# Designing a minibinder for YbeY

How can a small helical protein grip a surface that mixes oily patches, charges of both signs and a proline-rich loop? That is the problem posed by this site on endoribonuclease YbeY from Acetobacteraceae.

Target: MEPPSSTGHIRKQDVAGPEDSPLSVTLVPQGQPDAPEILVRDRGWRCHVHDPEKIVWRALAACTEYGGLPGTVVLATDREVRRLNARHRGRNKPTNVLTFDPPPGYEGGDIILALETVLREARRAGRPVANHLAHLVVHGSLHLAGYDHHHPGEACEMEMLEARLLSRLGVPNPWKPHA

Starting binder, 65 residues: SPPRRQFADKRERLRAELPDLDELLIVDTVLTVKRKAREAGGMSIEEVRALFQRVGPEVLREAAQ

In silico complex, binder last:
Amino acid sequence: MEPPSSTGHIRKQDVAGPEDSPLSVTLVPQGQPDAPEILVRDRGWRCHVHDPEKIVWRALAACTEYGGLPGTVVLATDREVRRLNARHRGRNKPTNVLTFDPPPGYEGGDIILALETVLREARRAGRPVANHLAHLVVHGSLHLAGYDHHHPGEACEMEMLEARLLSRLGVPNPWKPHA
Amino acid sequence: SPPRRQFADKRERLRAELPDLDELLIVDTVLTVKRKAREAGGMSIEEVRALFQRVGPEVLREAAQ
Repeated sequence: MEPPSSTGHIRKQDVAGPEDSPLSVTLVPQGQPDAPEILVRDRGWRCHVHDPEKIVWRALAACTEYGGLPGTVVLATDREVRRLNARHRGRNKPTNVLTFDPPPGYEGGDIILALETVLREARRAGRPVANHLAHLVVHGSLHLAGYDHHHPGEACEMEMLEARLLSRLGVPNPWKPHA
Repeated sequence: SPPRRQFADKRERLRAELPDLDELLIVDTVLTVKRKAREAGGMSIEEVRALFQRVGPEVLREAAQ
């Protein structure tokens, strides 16, 4: 499974890939990686975020106790997200992130992020892009785990949980004005 | 636990069979299959495989419009 903070150890399931057997010979059963696939679709992510895959991985690892990992996280563009949103009409109305639940009997939903919107939101909030990326991945992961923010009580609980998970990643509480 | 890797395997297969296929169309194909399986209330592995064979060409045709 899976990749490091002050509280939510990304065991990255440890990024290096856990091998039980001592040798490359053991390689590798079919169907080997359970790990999420992280697809970076535009170099703009790398221009604004150092090692965006690591940021995504750390955020996912912080969420593991609340649900399984997504199958795929796609770091995409506004254009790509708009196209997918139009075609699939997910539950996610803001275009900054789309989430898709897995079918019954399967695990691994999908999280898809729109670069230009993420950049704009980070700028508007005065927040480093890496921190906003981490927040949106935590947010999407909690949605896939069944958390909901459409009811007031649930929204408050979800925001508090997001803040706690982000604190483990060293990311300031996004719901609180910074002094 | 359910095999998340089944969809990863299908992405690899699409890349191999259609090497000029845009990666976004691969993502779209997988999302379409997942959505159809969800709408059906779930699908067996065999049903998912059959669905991939139908949806892939459909997504390509729609992208060409």

All structures and binding outcomes here are computed, and none has been measured. Each mutant is made from the best design so far and compared with it. Mutations are always in the binder, and target residues are identified as such.

## The central helix

Q: Glu23 lies against target Arg41, and Thr32 hydrogen-bonds to target Arg87. What follows from Glu23 to Lys with Thr32 to Asp?

A: Computed binding drops sharply, leaving no reliable pose. Lysine may repel Arg41, but either mutation could be responsible.

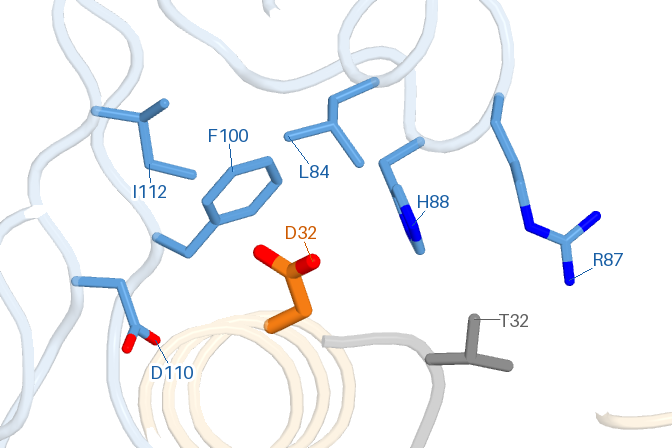
Thr32 to Asp, overlaid on the earlier pose near target Arg87 and His88, with the old side chain gray, the new orange and the target blue. In every panel, a dashed line is a polar contact in that particular model; the discussion ignores those that don't recur across predictions.

Q: Leu31 nestles among target Leu84, His88, Phe100 and Asp110, while Ser44 grazes target Tyr106. What about Leu31 to Asn with Ser44 to Tyr?

A: The mutant is predicted to bind much worse and cannot be placed confidently. Polar asparagine probably suits this largely oily patch poorly, though the bulky tyrosine may also interfere.

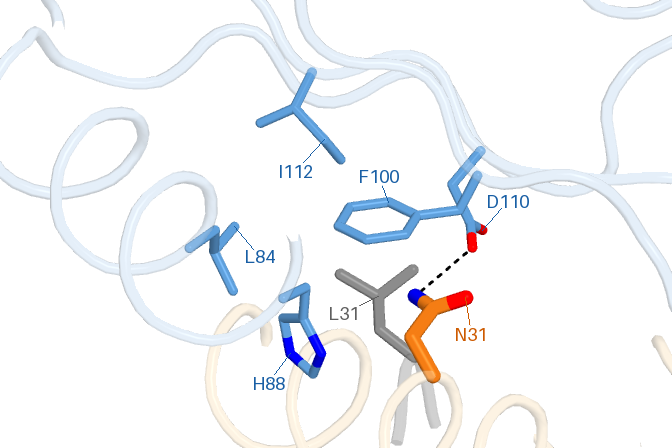
Leu31 to Asn near target Leu84, His88 and Phe100.

Q: How does Glu23 to Lys fare alone, beside target Arg41?

A: Predicted affinity falls steeply, again without a dependable pose. This mutation suffices for a large loss, plausibly by replacing attraction to Arg41 with repulsion.

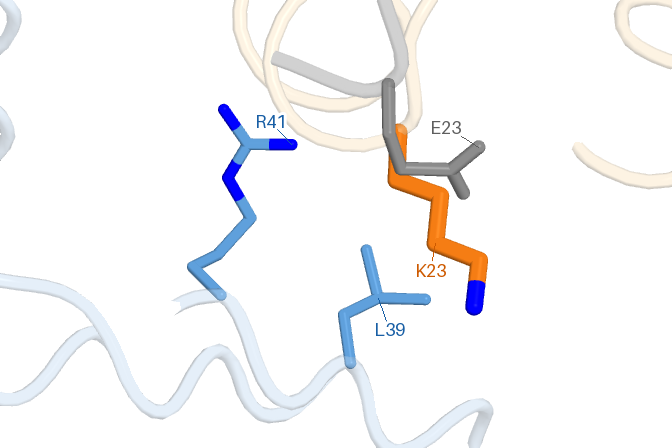
Glu23 to Lys near target Leu39 and Arg41.

Q: Thr32 bonds to target Arg87, and Arg38 rests on target Pro103 and Pro104. What do Thr32 to Ile and Arg38 to Met do?

A: Computed binding goes down, and the pose is uncertain. Isoleucine lacks threonine's hydrogen-bonding hydroxyl, a possible cause that cannot be separated from losing the arginine.

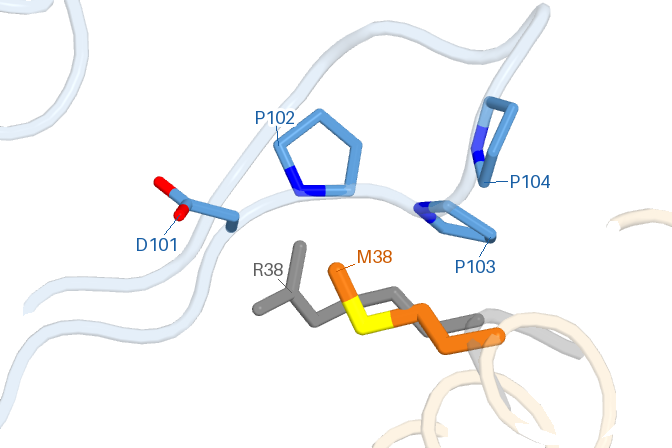
Arg38 to Met beside target Asp101 through Pro104.

## The flanking helices

Q: Gln6, in the first helix, makes no lasting target contact. Does Gln6 to Glu matter?

A: Predicted affinity rises greatly, making this the best design so far. Glu6 has no steady contact either, but the backbones of binder Ser44 and Ile45 now bond to target Tyr106, and Glu23 shifts from target Arg41 to Leu39. The effect seems indirect, perhaps through stabilizing the binder's helix.

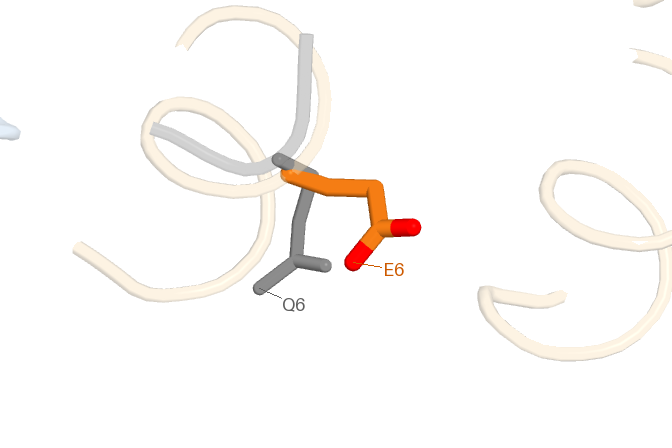
Gln6 to Glu, with no target residue close enough to show.

Q: Pro3 touches target Tyr106, and Glu62 forms a salt bridge with target Arg87. What happens with Pro3 to Lys and Glu62 to Ala?

A: The mutant comes out ahead in the prediction, and both mutations are kept. Lys3 still touches Tyr106, Ala62 rests against Arg87, and binder Glu58 takes over the salt bridge. That substitution may cushion the loss of Glu62, but neither mutation can be credited alone.

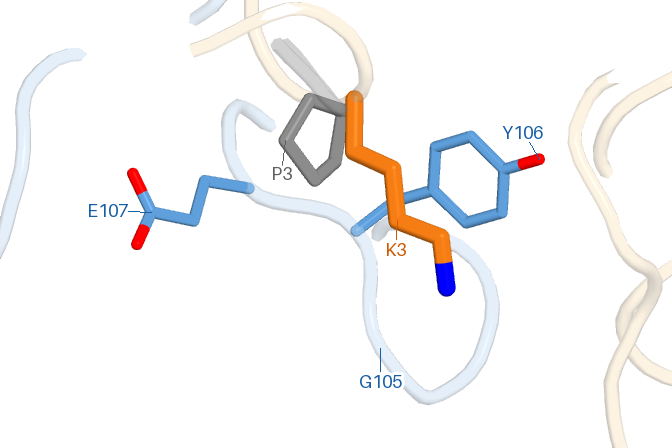
Pro3 to Lys near target Gly105, Tyr106 and Glu107.

Q: Met43 bonds through its backbone to target Tyr106, and Val48 leans on the same residue. What about Met43 to Phe with Val48 to Ala?

A: Computed binding goes down a long way. Neither new residue holds the target, and Ser44 loses its backbone bond too. Alanine is probably too short to support the tyrosine, and phenylalanine may disturb the binder's loop.

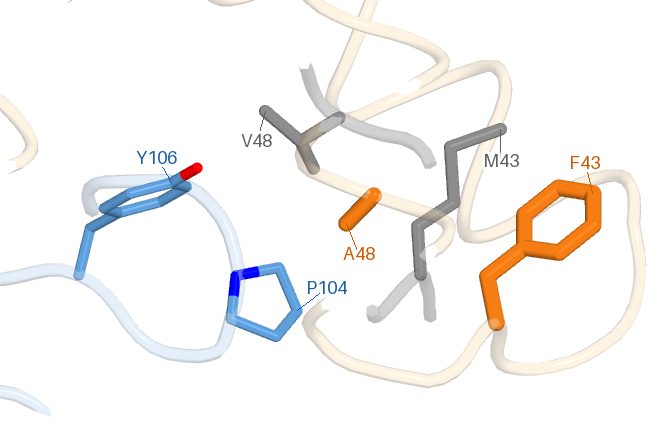
Val48 to Ala and Met43 to Phe near target Pro104 and Tyr106.

Q: Arg5 bonds to the backbone of target Pro33, while Glu23 touches target Leu39 near Glu37. How do Arg5 to Tyr and Glu23 to Leu fare?

A: They leave the mutant far behind in the prediction, with no trustworthy pose. As with lysine, position 23 loses its negative charge, which may matter, although losing Arg5 could too.

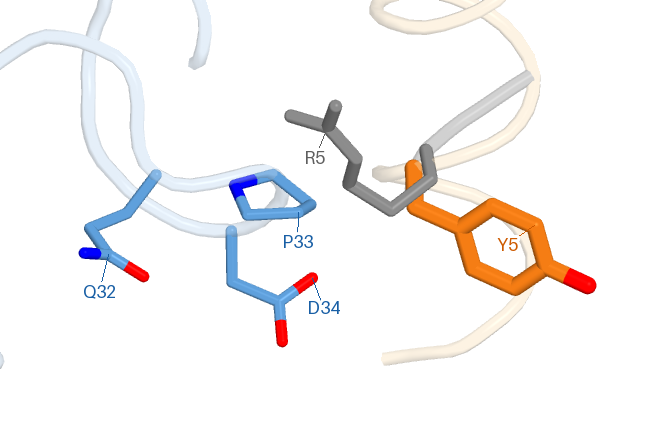
Arg5 to Tyr near target Gln32, Pro33 and Asp34.

Q: Arg49, in the third helix, has no steady target contact. What does Arg49 to Lys do?

A: Predicted affinity falls. Lys49 also stays off the target, while Glu58 loses its bridge to target Arg87 and Leu24 regains target Leu84. These shifts offer no clear explanation.

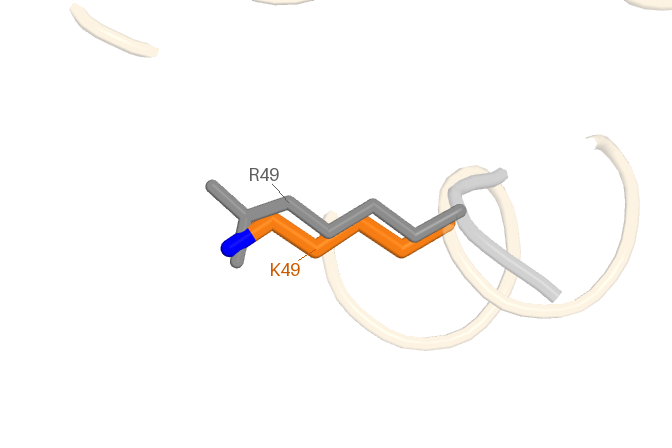
Arg49 to Lys, with no target residue within range.

## Around the target's helical patch

Q: Leu24 touches target Glu80, and Arg35 bonds to target His88 despite the like charge of nearby Arg87. What follows from Leu24 to His with Arg35 to Leu?

A: The mutant is predicted to bind far worse. The pose shifts: His24 meets target Arg41, Leu35 meets target His88 and Phe100, and Arg4 leaves target Leu69. Any relief of repulsion seems outweighed by the disrupted fit.

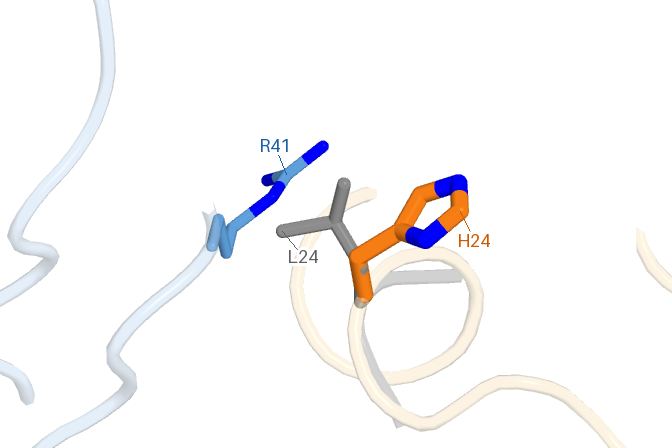
Leu24 to His near target Arg41, with the old binder overlaid on the new pose.

Q: Neither Glu46 nor Gly56 holds the target. What about Glu46 to Pro with Gly56 to Leu?

A: Computed binding goes up, and this becomes the best design so far. Neither new residue makes steady contact, and Glu58 and Ala62 let go of target Arg87, so contacts do not explain the gain. Proline near a helix start and leucine replacing flexible glycine might stiffen the third helix.

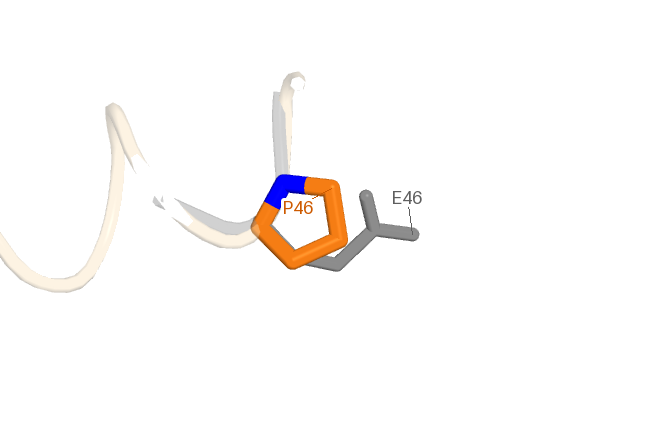
Glu46 to Pro, with no target residue nearby to draw.

Q: Ser1 bonds through its backbone to target Asp34. Asp28 touches target Leu84, pairs with Arg87 and bonds to His88. What do Ser1 to Gln and Asp28 to Glu do?

A: Predicted affinity falls sharply. Gln1 turns to target Glu107. Glu28 bridges target Arg83 and Arg87 but loses the His88 hydrogen bond, and Thr32 loses its bond to Arg87. The longer acid may upset this network.

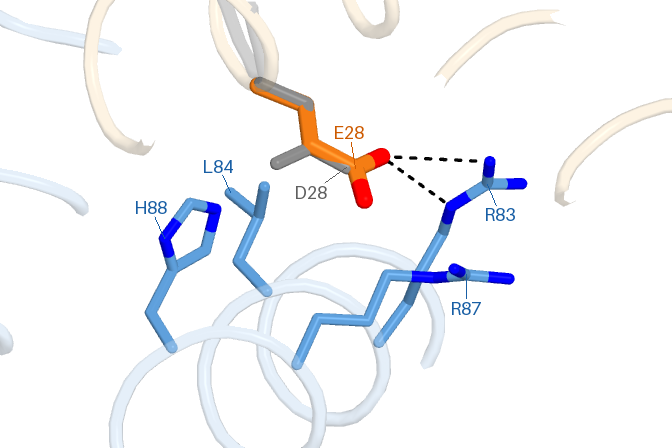
Asp28 to Glu among target Arg83, Leu84, Arg87 and His88.

Q: Lys3 touches target Tyr106, and Ala62 only brushes target Arg83 and Arg87. How do Lys3 to Pro and Ala62 to Arg fare?

A: The mutant comes out far behind in the prediction. Pro3 keeps the tyrosine contact, while Arg62 puts positive charge against Arg87. Repulsion is plausible, though restoring proline may also cost something.

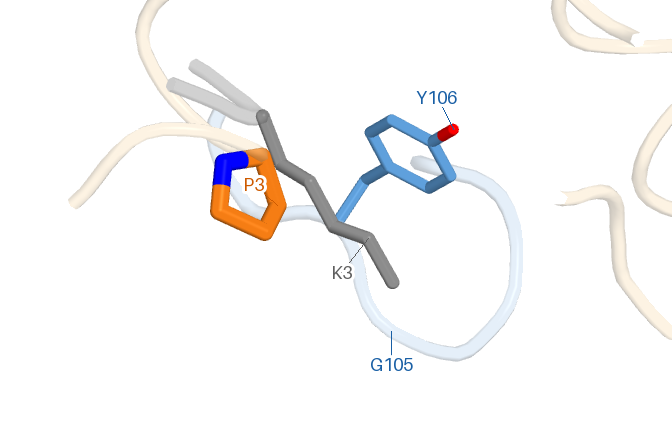
Lys3 to Pro near target Gly105 and Tyr106.

## The target's loops and their neighbors

Q: Ser44 bonds through its backbone to target Tyr106. What happens with Ser44 to Trp?

A: Computed binding plunges, and no convincing pose remains. A large ring probably crowds or reshapes this binder loop, which would also fit the earlier mutant carrying Tyr44.

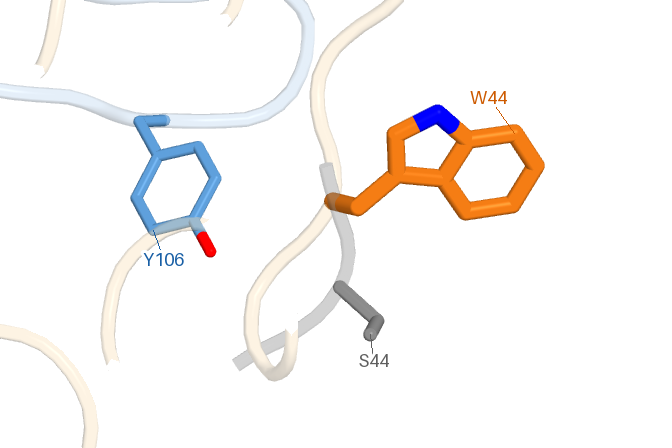
Ser44 to Trp, overlaid on the earlier pose beside target Tyr106.

Q: Asp22 pairs with target Arg41, and Val48 touches target Tyr106. What about Asp22 to Glu with Val48 to Tyr?

A: The mutant is predicted to bind much worse. Glu22 loses the salt bridge. Tyr48 reaches target Pro103 as well as Tyr106, but Ala37 loses Pro103 and Lys34 loses its bond to target Gly108. Both longer side chains may fit poorly.

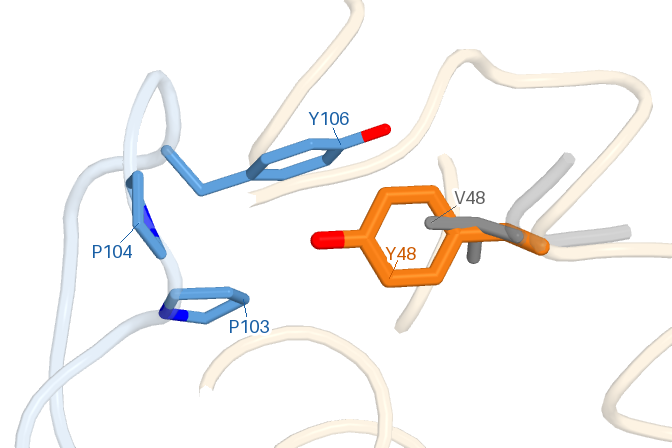
Val48 to Tyr near target Pro103, Pro104 and Tyr106.

Q: Lys3 rests on target Tyr106, and Asp28 links target Arg87 and His88. What follows from Lys3 to Gln with Asp28 to Glu?

A: Predicted affinity falls. Gln3 touches target Gly105 and Tyr106. Glu28 again gains target Arg83 while the His88 bond and Thr32's bond to Arg87 vanish. This repetition suggests aspartate fits better, although glutamate is never tested alone.

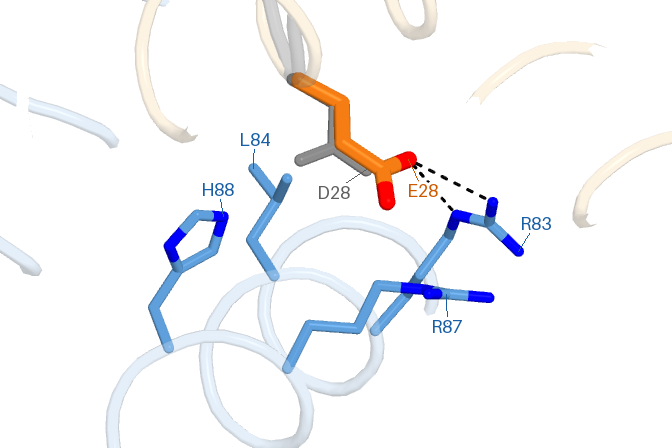
Asp28 to Glu near target Arg83, Arg87 and His88.

Q: Lys34 touches target Pro103, bonds to the Gly108 backbone and pairs with Asp110. What does Lys34 to Arg do?

A: Computed binding goes down steeply. Arg34 keeps Pro103 and Asp110 and touches target Gly109, but loses the Gly108 bond. Lysine's compact tip apparently fits where arginine's broad, flat group does not.

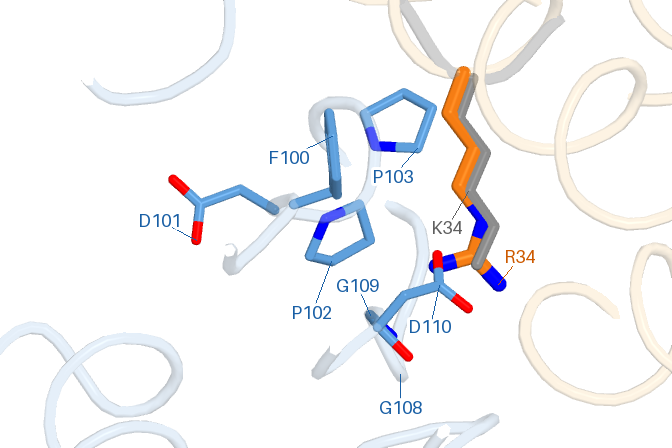
Lys34 to Arg near target Pro103, Gly108, Gly109 and Asp110.

Q: Lys3 touches target Tyr106, and Arg4 bonds to the backbones of target Asp34, Leu69 and Pro70. How do Lys3 to Leu and Arg4 to His fare?

A: The mutant is predicted to bind worse. Leu3 retains Tyr106. His4 touches target Gly71 but keeps only the Asp34 bond, probably lacking arginine's reach and multiple hydrogen-bond donors.

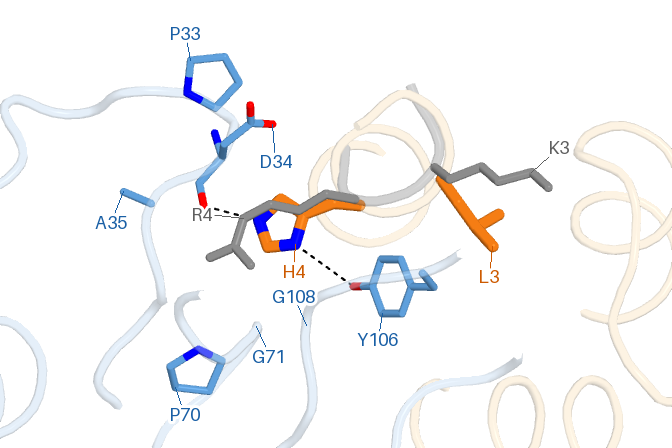
Arg4 to His and Lys3 to Leu near target Asp34, Pro70, Gly71 and Tyr106.

## What this target wants

The overall best design carries Pro3 to Lys, Gln6 to Glu, Glu46 to Pro, Gly56 to Leu and Glu62 to Ala. It is predicted to bind far better than the start, with a confidently modelled interface.

Its sequence: SPKRREFADKRERLRAELPDLDELLIVDTVLTVKRKAREAGGMSIPEVRALFQRVLPEVLRAAAQ

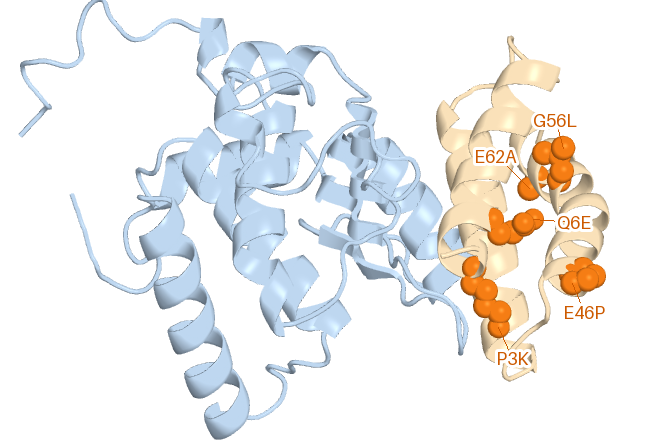
The final complex, with the target pale blue, the binder pale orange and mutated side chains as orange spheres.

On the central helix, the predictions favor oily Leu31 against target Leu84 and Phe100, short Asp28 and polar Thr32 at target Arg87, and Lys34 at target Gly108 and Asp110. They favor acidic Asp22 and Glu23 near target Arg41, and long Arg4 reaching the target's backbone. Target Tyr106 appears to want backbone bonds from binder positions 43 to 45, with small Ser44 and medium-sized Val48. Away from direct contact, Glu6 is favored, as is the pair Pro46 and Leu56.

The clearest things to avoid in these predictions, each tested alone, are lysine at 23, arginine at 34, tryptophan at 44 and, less severely, lysine at 49. Paired mutations also caution against lengthening the acids at 22 and 28, making 31 polar, or placing a positive charge at 62.